Researcher: The target is a DUF4430 domain-containing protein, possibly just one domain of it: MLGELLGEEKGKITGYRVVQTAGAGQKVEVSFQGSGKLLGIEIKEIATYASVMKPGGYMFGSGQGIIMTKDGESVCWVGQGTGRHKPGGGMSWRGAVYYETASQKLARLNGAAVVYEHDTDAHDNFTTKFWEWK

The starting design is a 74-residue minibinder: MTEKEALEQAKKIARRIKRELEEKGYKNVKVKIAEQRFIPLIGEKVLITQYKVSFIDNNGKKRYQRNYSWADVD

In silico complex, binder last:
């Protein structure tokens, strides 16, 4: 079951990098920057995920990011998910991320299974919400 | 804050991280600024600072970690 909303973020896609075009599975790396709150703490994030087109018209994504705070408490994540094109442009991503942090005040994130909703629009803006899967 | 002020803030954060780790009883605590970059981040200029941290924990194990901070720059 889903538990607490851990945080939310919004921001921009900052770049697309075509990595592979051979075969049926084109691969594009997508970088983004975000700002928001995680466990009530103001954060900024830089991240990149690889997006691979799969048979059946969905994208598979695998990525990682660095979440920063003003005081040097930081969190890294790895994660995966699937994405589908939205009518009118943008992507709807659903999946999971796993955090790792040395921060004592953010330490509850270590070992948590976290699911996300990450939605982009046609202008490369995004919003993301994170919940703990209990 | 100015660029100079943001660079000084990062030094203060490094000293605070070291002190906090020493207060936990860890030994051989080292905190160094490894990389600093002024970048645009969602239309705002920020300083991102990476800190390289090492210490011996209370179980005698050598630990390595990276911390990151951001500061708004005018």
């Amino acid at each position: 079951m889903l538990g607490e909303l851990l945080g939310e973020e919004k921001g921009k896609i900052t770049g697309y990098r075509v990595v592979q075009t051979a075969g049926a599975g084109q691969k594009v790396e997508v970088s983004f920057q975000g700002s928001g709150k995680l466990l009530g703490i103001e954060i900024k994030e830089i991240a990149t995920y690889a997006s691979v087109m799969k048979p059946g018209g969905y994208m598979f994504g695998s990525g990682q990011g660095i979440i920063m705070t003003k005081d040097g408490e930081s969190v890294c994540w790895v994660g995966q998910g699937t994405g589908r094109h939205k009518p009118g442009g943008g992507m709807s991503w659903r999946g999971a991320v796993y955090y790792e942090t040395a921060s004592q005040k953010l330490a509850r994130l270590n070992g948590a299974a976290v699911v996300y909703e990450h939605d982009t629009d046609a202008h490369d803006n995004f919003t993301t919400k994170f919940w703990e899967w209990k | 804050m100015t660029e100079k002020e943001a660079l000084e803030q990062a030094k203060k954060i490094a000293r605070r991280i070291k002190r906090e780790l020493e207060e936990k009883g860890y030994k051989n605590v080292k905190v160094k600024i490894a990389e600093q970059r002024f970048i645009p981040l969602i239309g705002e200029k920020v300083l991102i600072t990476q800190y390289k941290v090492s210490f011996i924990d209370n179980n005698g194990k050598k630990r390595y970690q990276r911390n990151y901070s951001w500061a708004d720059v005018d």

Where do they meet?

Modeller: Mostly on the target's strands, around Gln33 to Ser35, Glu42 to Ile46 and Ile66 to Ser74. The binder's first strand and following loop lie by target Gln33, its second and third strands cover Lys44 and Met68, and its helix faces Asp71 and Glu73. All structures and outcomes here are computed predictions, with no binding measurements behind them. Each mutant is compared with the reference, the best design so far.

Researcher: What do R16Y and I48F do together?

Modeller: They are predicted to diminish binding. On the binder's helix, Arg16 hydrogen-bonds to the backbone of target Asp71, whereas Tyr16 rests against Asp71 and bonds to Glu73. Position 48, on the second strand, still touches target Met68. New contacts form elsewhere, but backbone hydrogen bonds from binder Pro40 and Trp70 disappear, which may outweigh them. Neither mutation can be blamed alone.

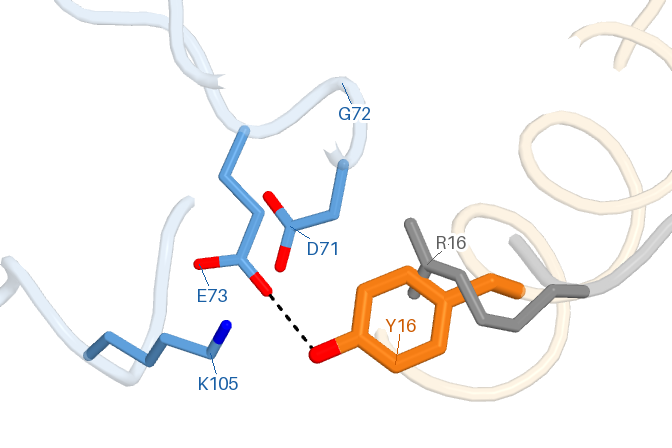
R16Y near target Asp71, Gly72 and Glu73, with the old side chain gray, the new one orange and target residues blue. Only one of the repeated predictions is pictured each time, with dashes for its possible hydrogen bonds; the text follows the consensus of the predictions, so the two can differ.

Researcher: And L41F, on the first strand?

Modeller: That mutant is predicted to bind better and becomes the reference. Leu41 lies against target Gln33 and Lys44; Phe41 keeps both and also reaches Gly34 and Glu45, although binder Ile42 loses touch with target Ser35. Glycine leaves its backbone exposed, and a flat ring probably covers that surface better than a branched chain.

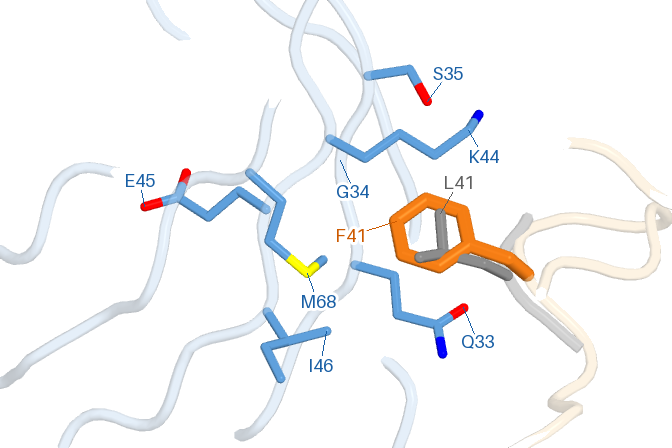
L41F among target Gln33, Gly34, Lys44 and Glu45.

Researcher: What about S69P, on the third strand?

Modeller: The calculation strongly disfavors it. Ser69 only grazes target Met68, Thr69, Lys70 and Gly72, and the mutant cannot be placed reliably. The likely cause is the backbone: proline lacks an amide hydrogen and could distort the strand carrying binder Tyr68 and Trp70.

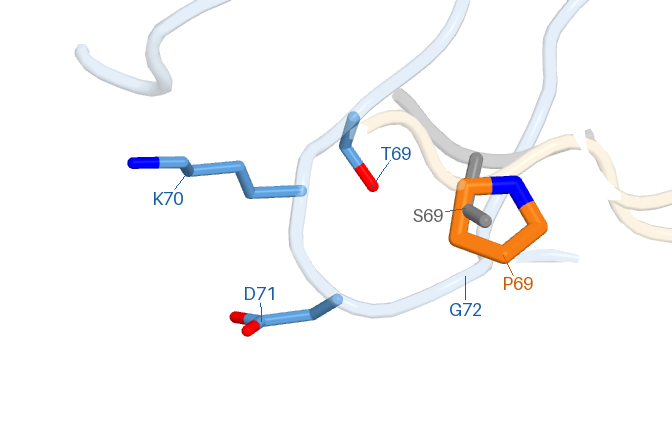
S69P beside target Thr69, Lys70, Asp71 and Gly72.

Researcher: How does Y68I fare, next door?

Modeller: Predicted affinity is lower. Tyr68 spans target Ile66, Met68 and Ser74, with a backbone hydrogen bond to Ser74. Isoleucine gives up that bond and the Ile66 contact, suggesting that a shorter hydrophobic side chain cannot cover this patch.

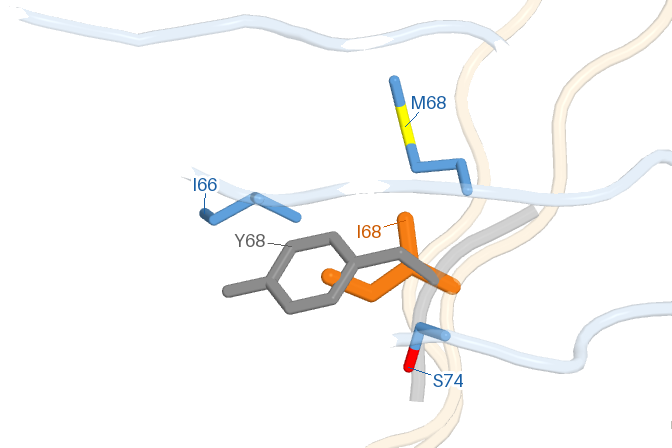
Y68I with target Ile66, Met68 and Ser74.

Researcher: Suppose the helix takes E20R and K24F.

Modeller: Predicted binding is about the same. Arg20 replaces a like-charge pairing with a salt bridge to target Glu73 and bonds to the Asp71 backbone, but binder Arg16 loses its own bond there, so the changes may cancel. Phe24 leans on target Gln104 as lysine does. Ties like this are not carried forward.

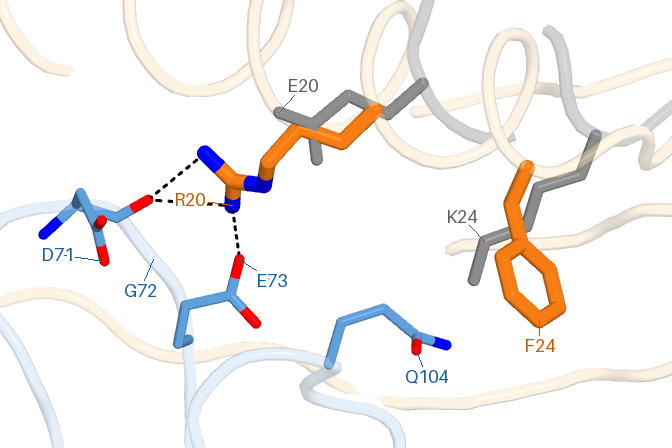
E20R and K24F near target Asp71, Glu73 and Gln104.

Researcher: What happens with F41Y?

Modeller: It brings a predicted loss. Tyr41 still covers target Gln33, Gly34 and Lys44, and hydrogen-bonds to the backbones of Gly34 and Glu45. However, the packing against Glu45 goes, as does the bond from binder Ile42's backbone to target Gln33. Accommodating the hydroxyl may shift the neighboring loop.

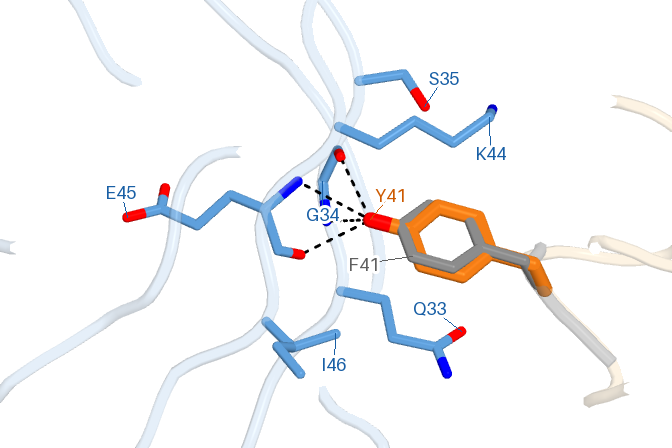
F41Y beside target Gln33, Gly34, Lys44 and Glu45.

Researcher: And the charge reversal E44K, on the second strand?

Modeller: Predicted affinity hardly moves. Binder Glu44 forms a salt bridge with target Lys44 in the starting design but only brushes it in the reference, so there is probably little to lose. The new lysine finds no lasting partner, and binder Lys24 leaves target Gln104 at no evident cost.

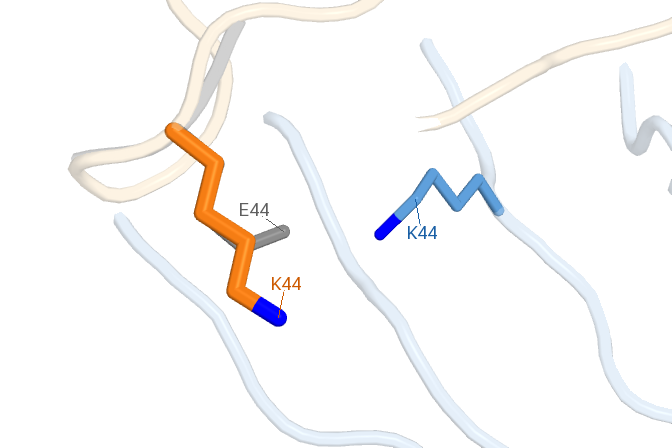
E44K with target Lys44.

Researcher: What does F41T do?

Modeller: It is predicted to bind far worse. Threonine only skims target Gln33 and Lys44 and misses Gly34 and Glu45. Binder Pro40 and Ile42 also lose their backbone hydrogen bonds to target Gln33, which suggests that bulk at position 41 helps seat the whole segment.

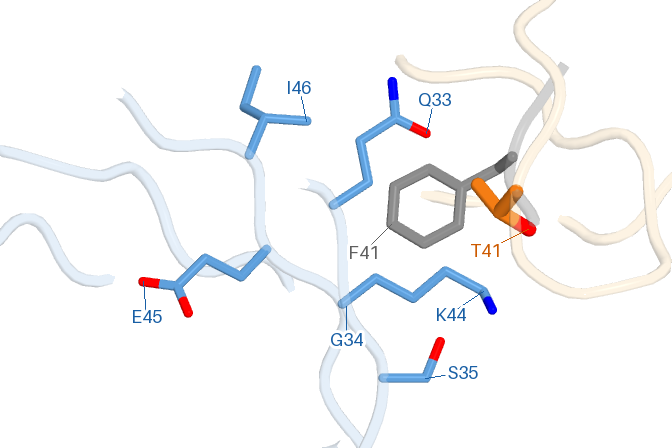
F41T near target Gln33, Gly34, Lys44 and Glu45.

Researcher: How about F41L with Q65E?

Modeller: The pair is disfavored by the calculation. Leu41 retains target Gln33 and Lys44 but gives up Gly34 and Glu45. Position 65, on the third strand, scarcely reaches target Ala102 either way. The earlier comparison of leucine with phenylalanine suggests that the reversion is enough to explain this.

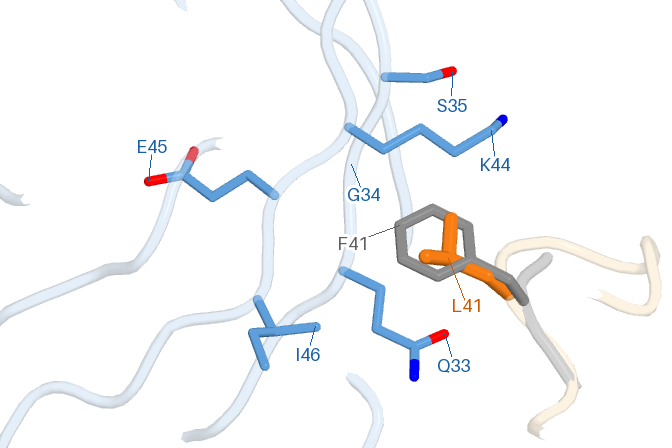
F41L among target Gln33, Gly34, Lys44 and Glu45.

Researcher: And F41I?

Modeller: Predicted affinity falls. Like leucine, isoleucine meets target Gln33 and Lys44 without the ring's reach to Gly34 and Glu45. Shape seems to matter here beyond hydrophobicity alone.

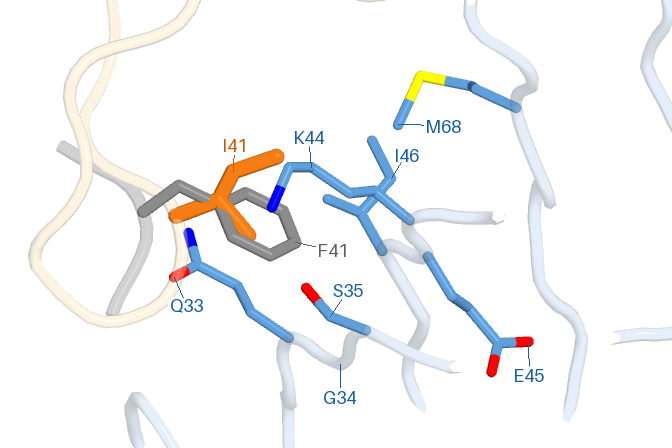
F41I with target Gln33, Gly34, Lys44 and Glu45.

Researcher: What comes of I13V, on the helix?

Modeller: There is no clear predicted gain or loss. Valine rests on target Asp71 just as isoleucine does, so the extra carbon appears dispensable. Nearby, binder Arg16 trades its bond to the Asp71 backbone for a salt bridge with that residue, while approaching the like-charged target Lys105.

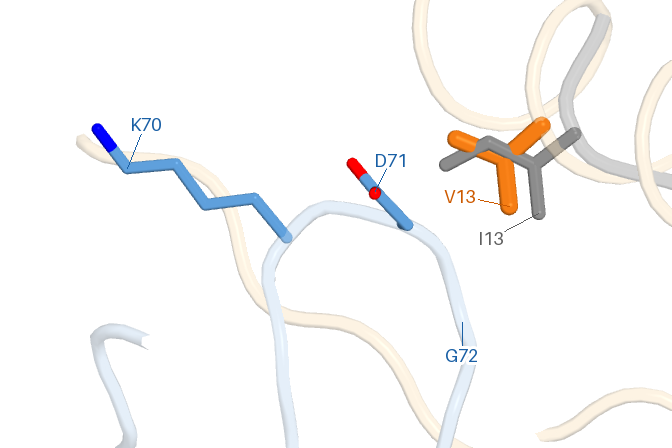
I13V beside target Lys70, Asp71 and Gly72.

Researcher: What about Q65R?

Modeller: The calculation is indifferent to it. The longer arginine settles against target Ala102, which glutamine only grazes. Meanwhile binder Lys24 leaves target Gln104, and binder Tyr68 loses its backbone bond to target Ser74, possibly offsetting the new contact.

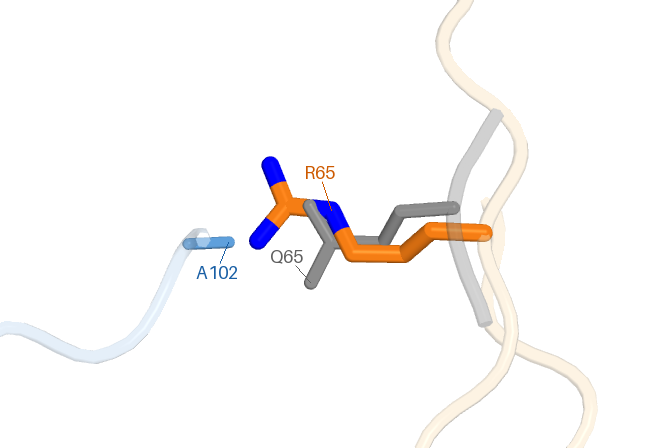
Q65R next to target Ala102.

Researcher: Take R16H and I48K together.

Modeller: That mutant is predicted to bind worse. Arg16 in the reference bonds to the backbone of target Asp71 and pairs with Glu73, while the shorter histidine hardly reaches Asp71. Lys48 keeps target Met68 and adds Ile46, but brings a charge to hydrophobic surroundings. Binder Trp70 also loses its backbone bond to target Thr69, despite new contacts nearby. Either mutation could be responsible.

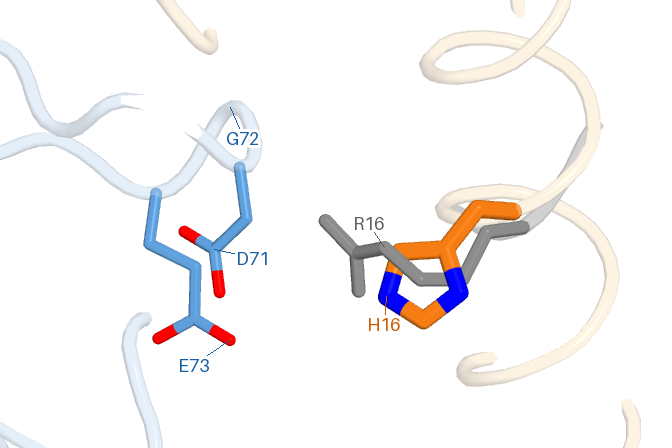
R16H near target Asp71, Gly72 and Glu73.

Researcher: And E20D with N67E?

Modeller: Predicted binding stays level. Asp20 withdraws from the like-charged target Glu73. On the third strand, Asn67 bonds to the backbone of target Gly72, whereas Glu67 bonds to Ser74 instead. This looks like an even exchange of polar partners.

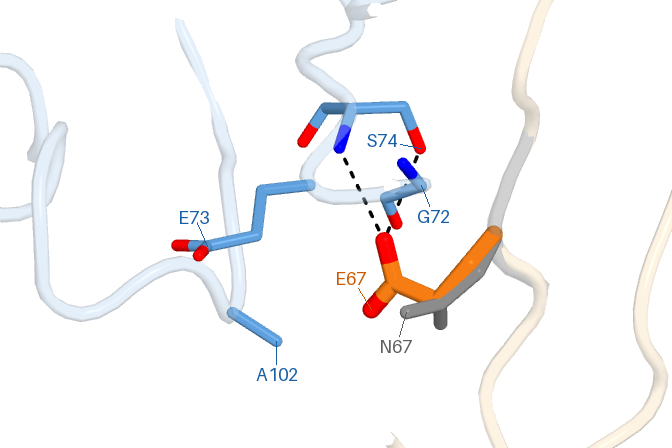
N67E with target Gly72, Glu73, Ser74 and Ala102.

Researcher: How do F41E and Y68Q fare in combination?

Modeller: They give a large predicted loss. No reliable bound arrangement emerges, so the new contacts cannot be described. The mutant replaces the rings over target Gly34 and Met68 with flexible polar chains, plausibly weakening both patches, though the contributions cannot be separated.

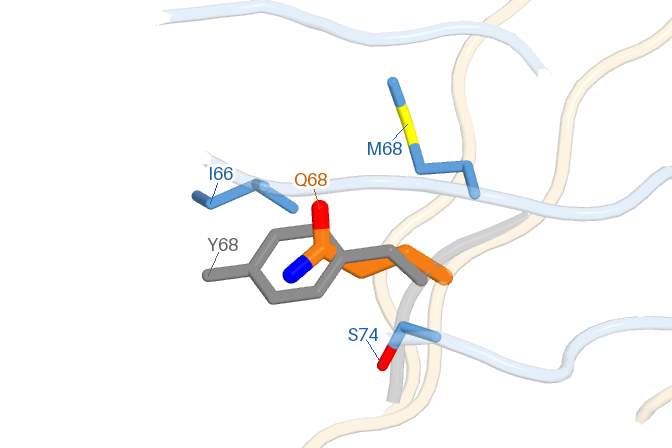
Y68Q beside target Ile66, Met68 and Ser74.

Researcher: What does I39P do, on the first strand?

Modeller: It is predicted to diminish binding sharply. Ile39 merely brushes target Gln33, and proline makes no persistent contact. Further along, binder Phe41 loses target Gly34, and binder Ile42 stops packing against target Gln33 and meets Lys12. Proline probably bends the strand and displaces these neighbors.

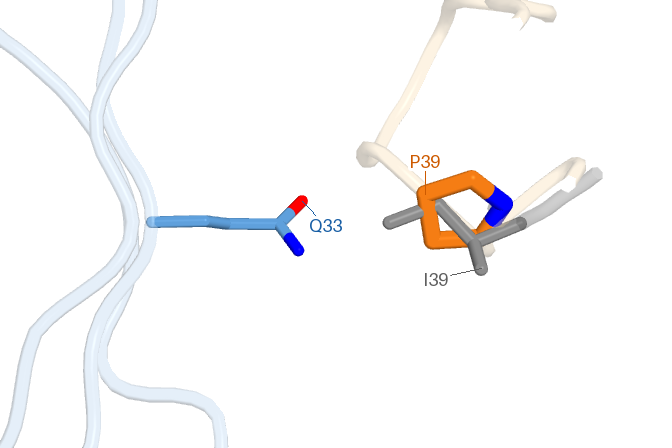
I39P near target Gln33.

Researcher: And P40K, one position along?

Modeller: Predicted affinity is essentially unchanged. Both residues hydrogen-bond to target Gln33 through their backbone, which probably explains why the side chain makes so little difference.

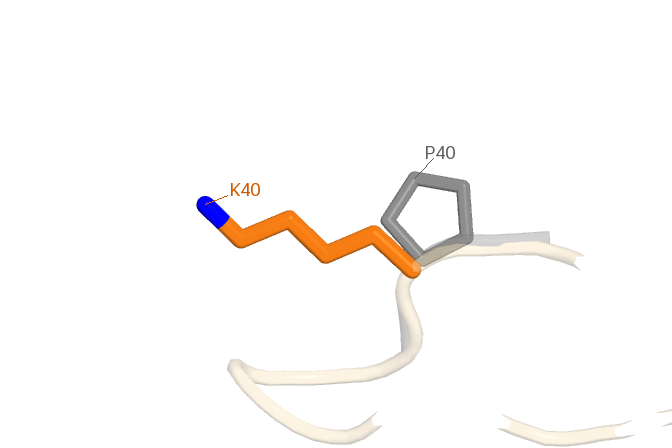
P40K, with no target residue close enough to be drawn.

Researcher: What about F41H?

Modeller: It is predicted to bind about as well as the reference, which keeps Phe41. Histidine lies against target Gln33 and Lys44 and hydrogen-bonds to the Gly34 backbone, without the Glu45 contact. A compact, flat ring with a polar bond can apparently stand in for phenylalanine's broader packing.

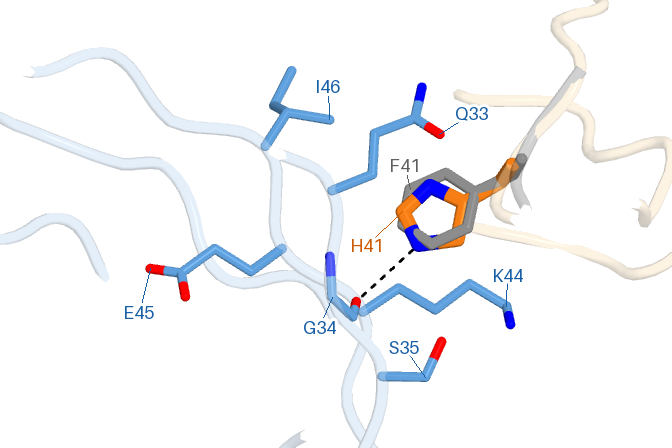
F41H among target Gln33, Gly34, Lys44 and Glu45.

Researcher: What happens with I42L and W70Y?

Modeller: Together they are predicted to boost binding, and this mutant becomes the reference. In the loop, Leu42 keeps isoleucine's contacts with target Gly11, Gln33 and Gly34 and adds Lys12. On the third strand, Tyr70 gives up tryptophan's contact with target Glu42 and its bond to the Met68 backbone, but gains Ile43. It still lies against target Lys44, Met68, Thr69 and Lys70 and keeps the backbone pairing with Thr69. Binder Asp72 also forms a salt bridge with target Lys44. The smaller ring and reshaped loop may fit more closely, but neither mutation can be credited alone.

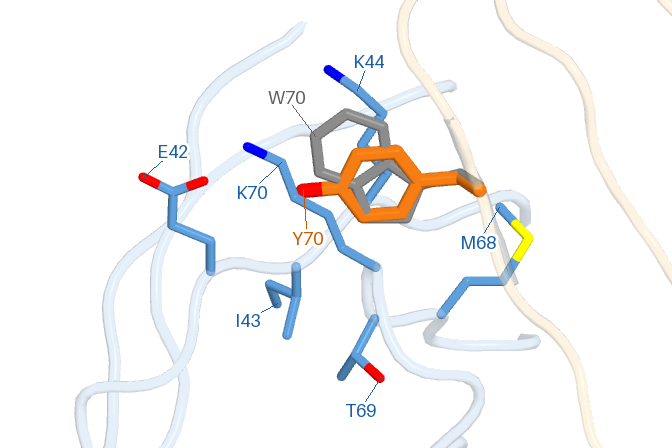
W70Y with target Glu42, Ile43, Lys44, Met68, Thr69 and Lys70.

Researcher: Which design comes out best overall?

Modeller: The one carrying L41F, I42L and W70Y. It is predicted to bind far better than the start, with a confidently modelled interface: MTEKEALEQAKKIARRIKRELEEKGYKNVKVKIAEQRFIPFLGEKVLITQYKVSFIDNNGKKRYQRNYSYADVD

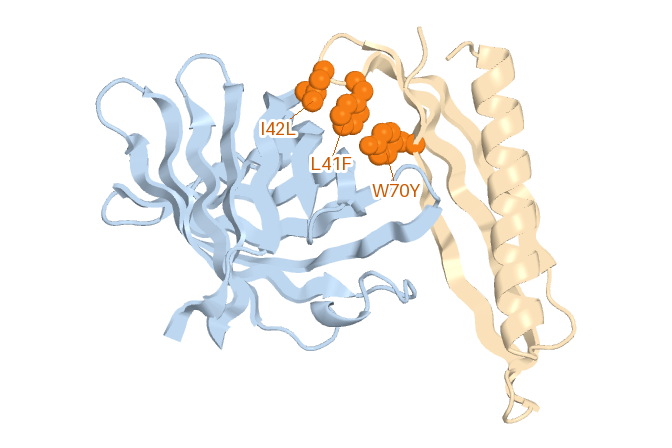
The final complex, with the target pale blue, the binder pale orange and the side chains changed by L41F, I42L and W70Y as orange spheres.

Researcher: So what does this target want from a binder?

Modeller: The predictions favor rings laid across its strands, supported by backbone hydrogen bonds to target Gln33 and Thr69. At binder position 41, they prefer phenylalanine over target Gly34 and Lys44, with histidine comparable. Leucine, isoleucine and tyrosine do worse there, and threonine much worse. At binder position 68, they favor tyrosine's reach across target Ile66, Met68 and Ser74. Binder Leu42 and Tyr70 are favored as a pair, and Arg16 and Ile48 are worth keeping, although they are only ever changed together.

The calculation tolerates the substitutions tried at binder positions 13, 20, 24, 40, 44 and 67, as well as Q65R, and an added salt bridge or hydrogen bond does not guarantee a predicted gain. It strongly disfavors replacing both rings at 41 and 68 with flexible polar chains, and putting proline at strand positions 39 or 69, even though the original residues there hardly touch the target.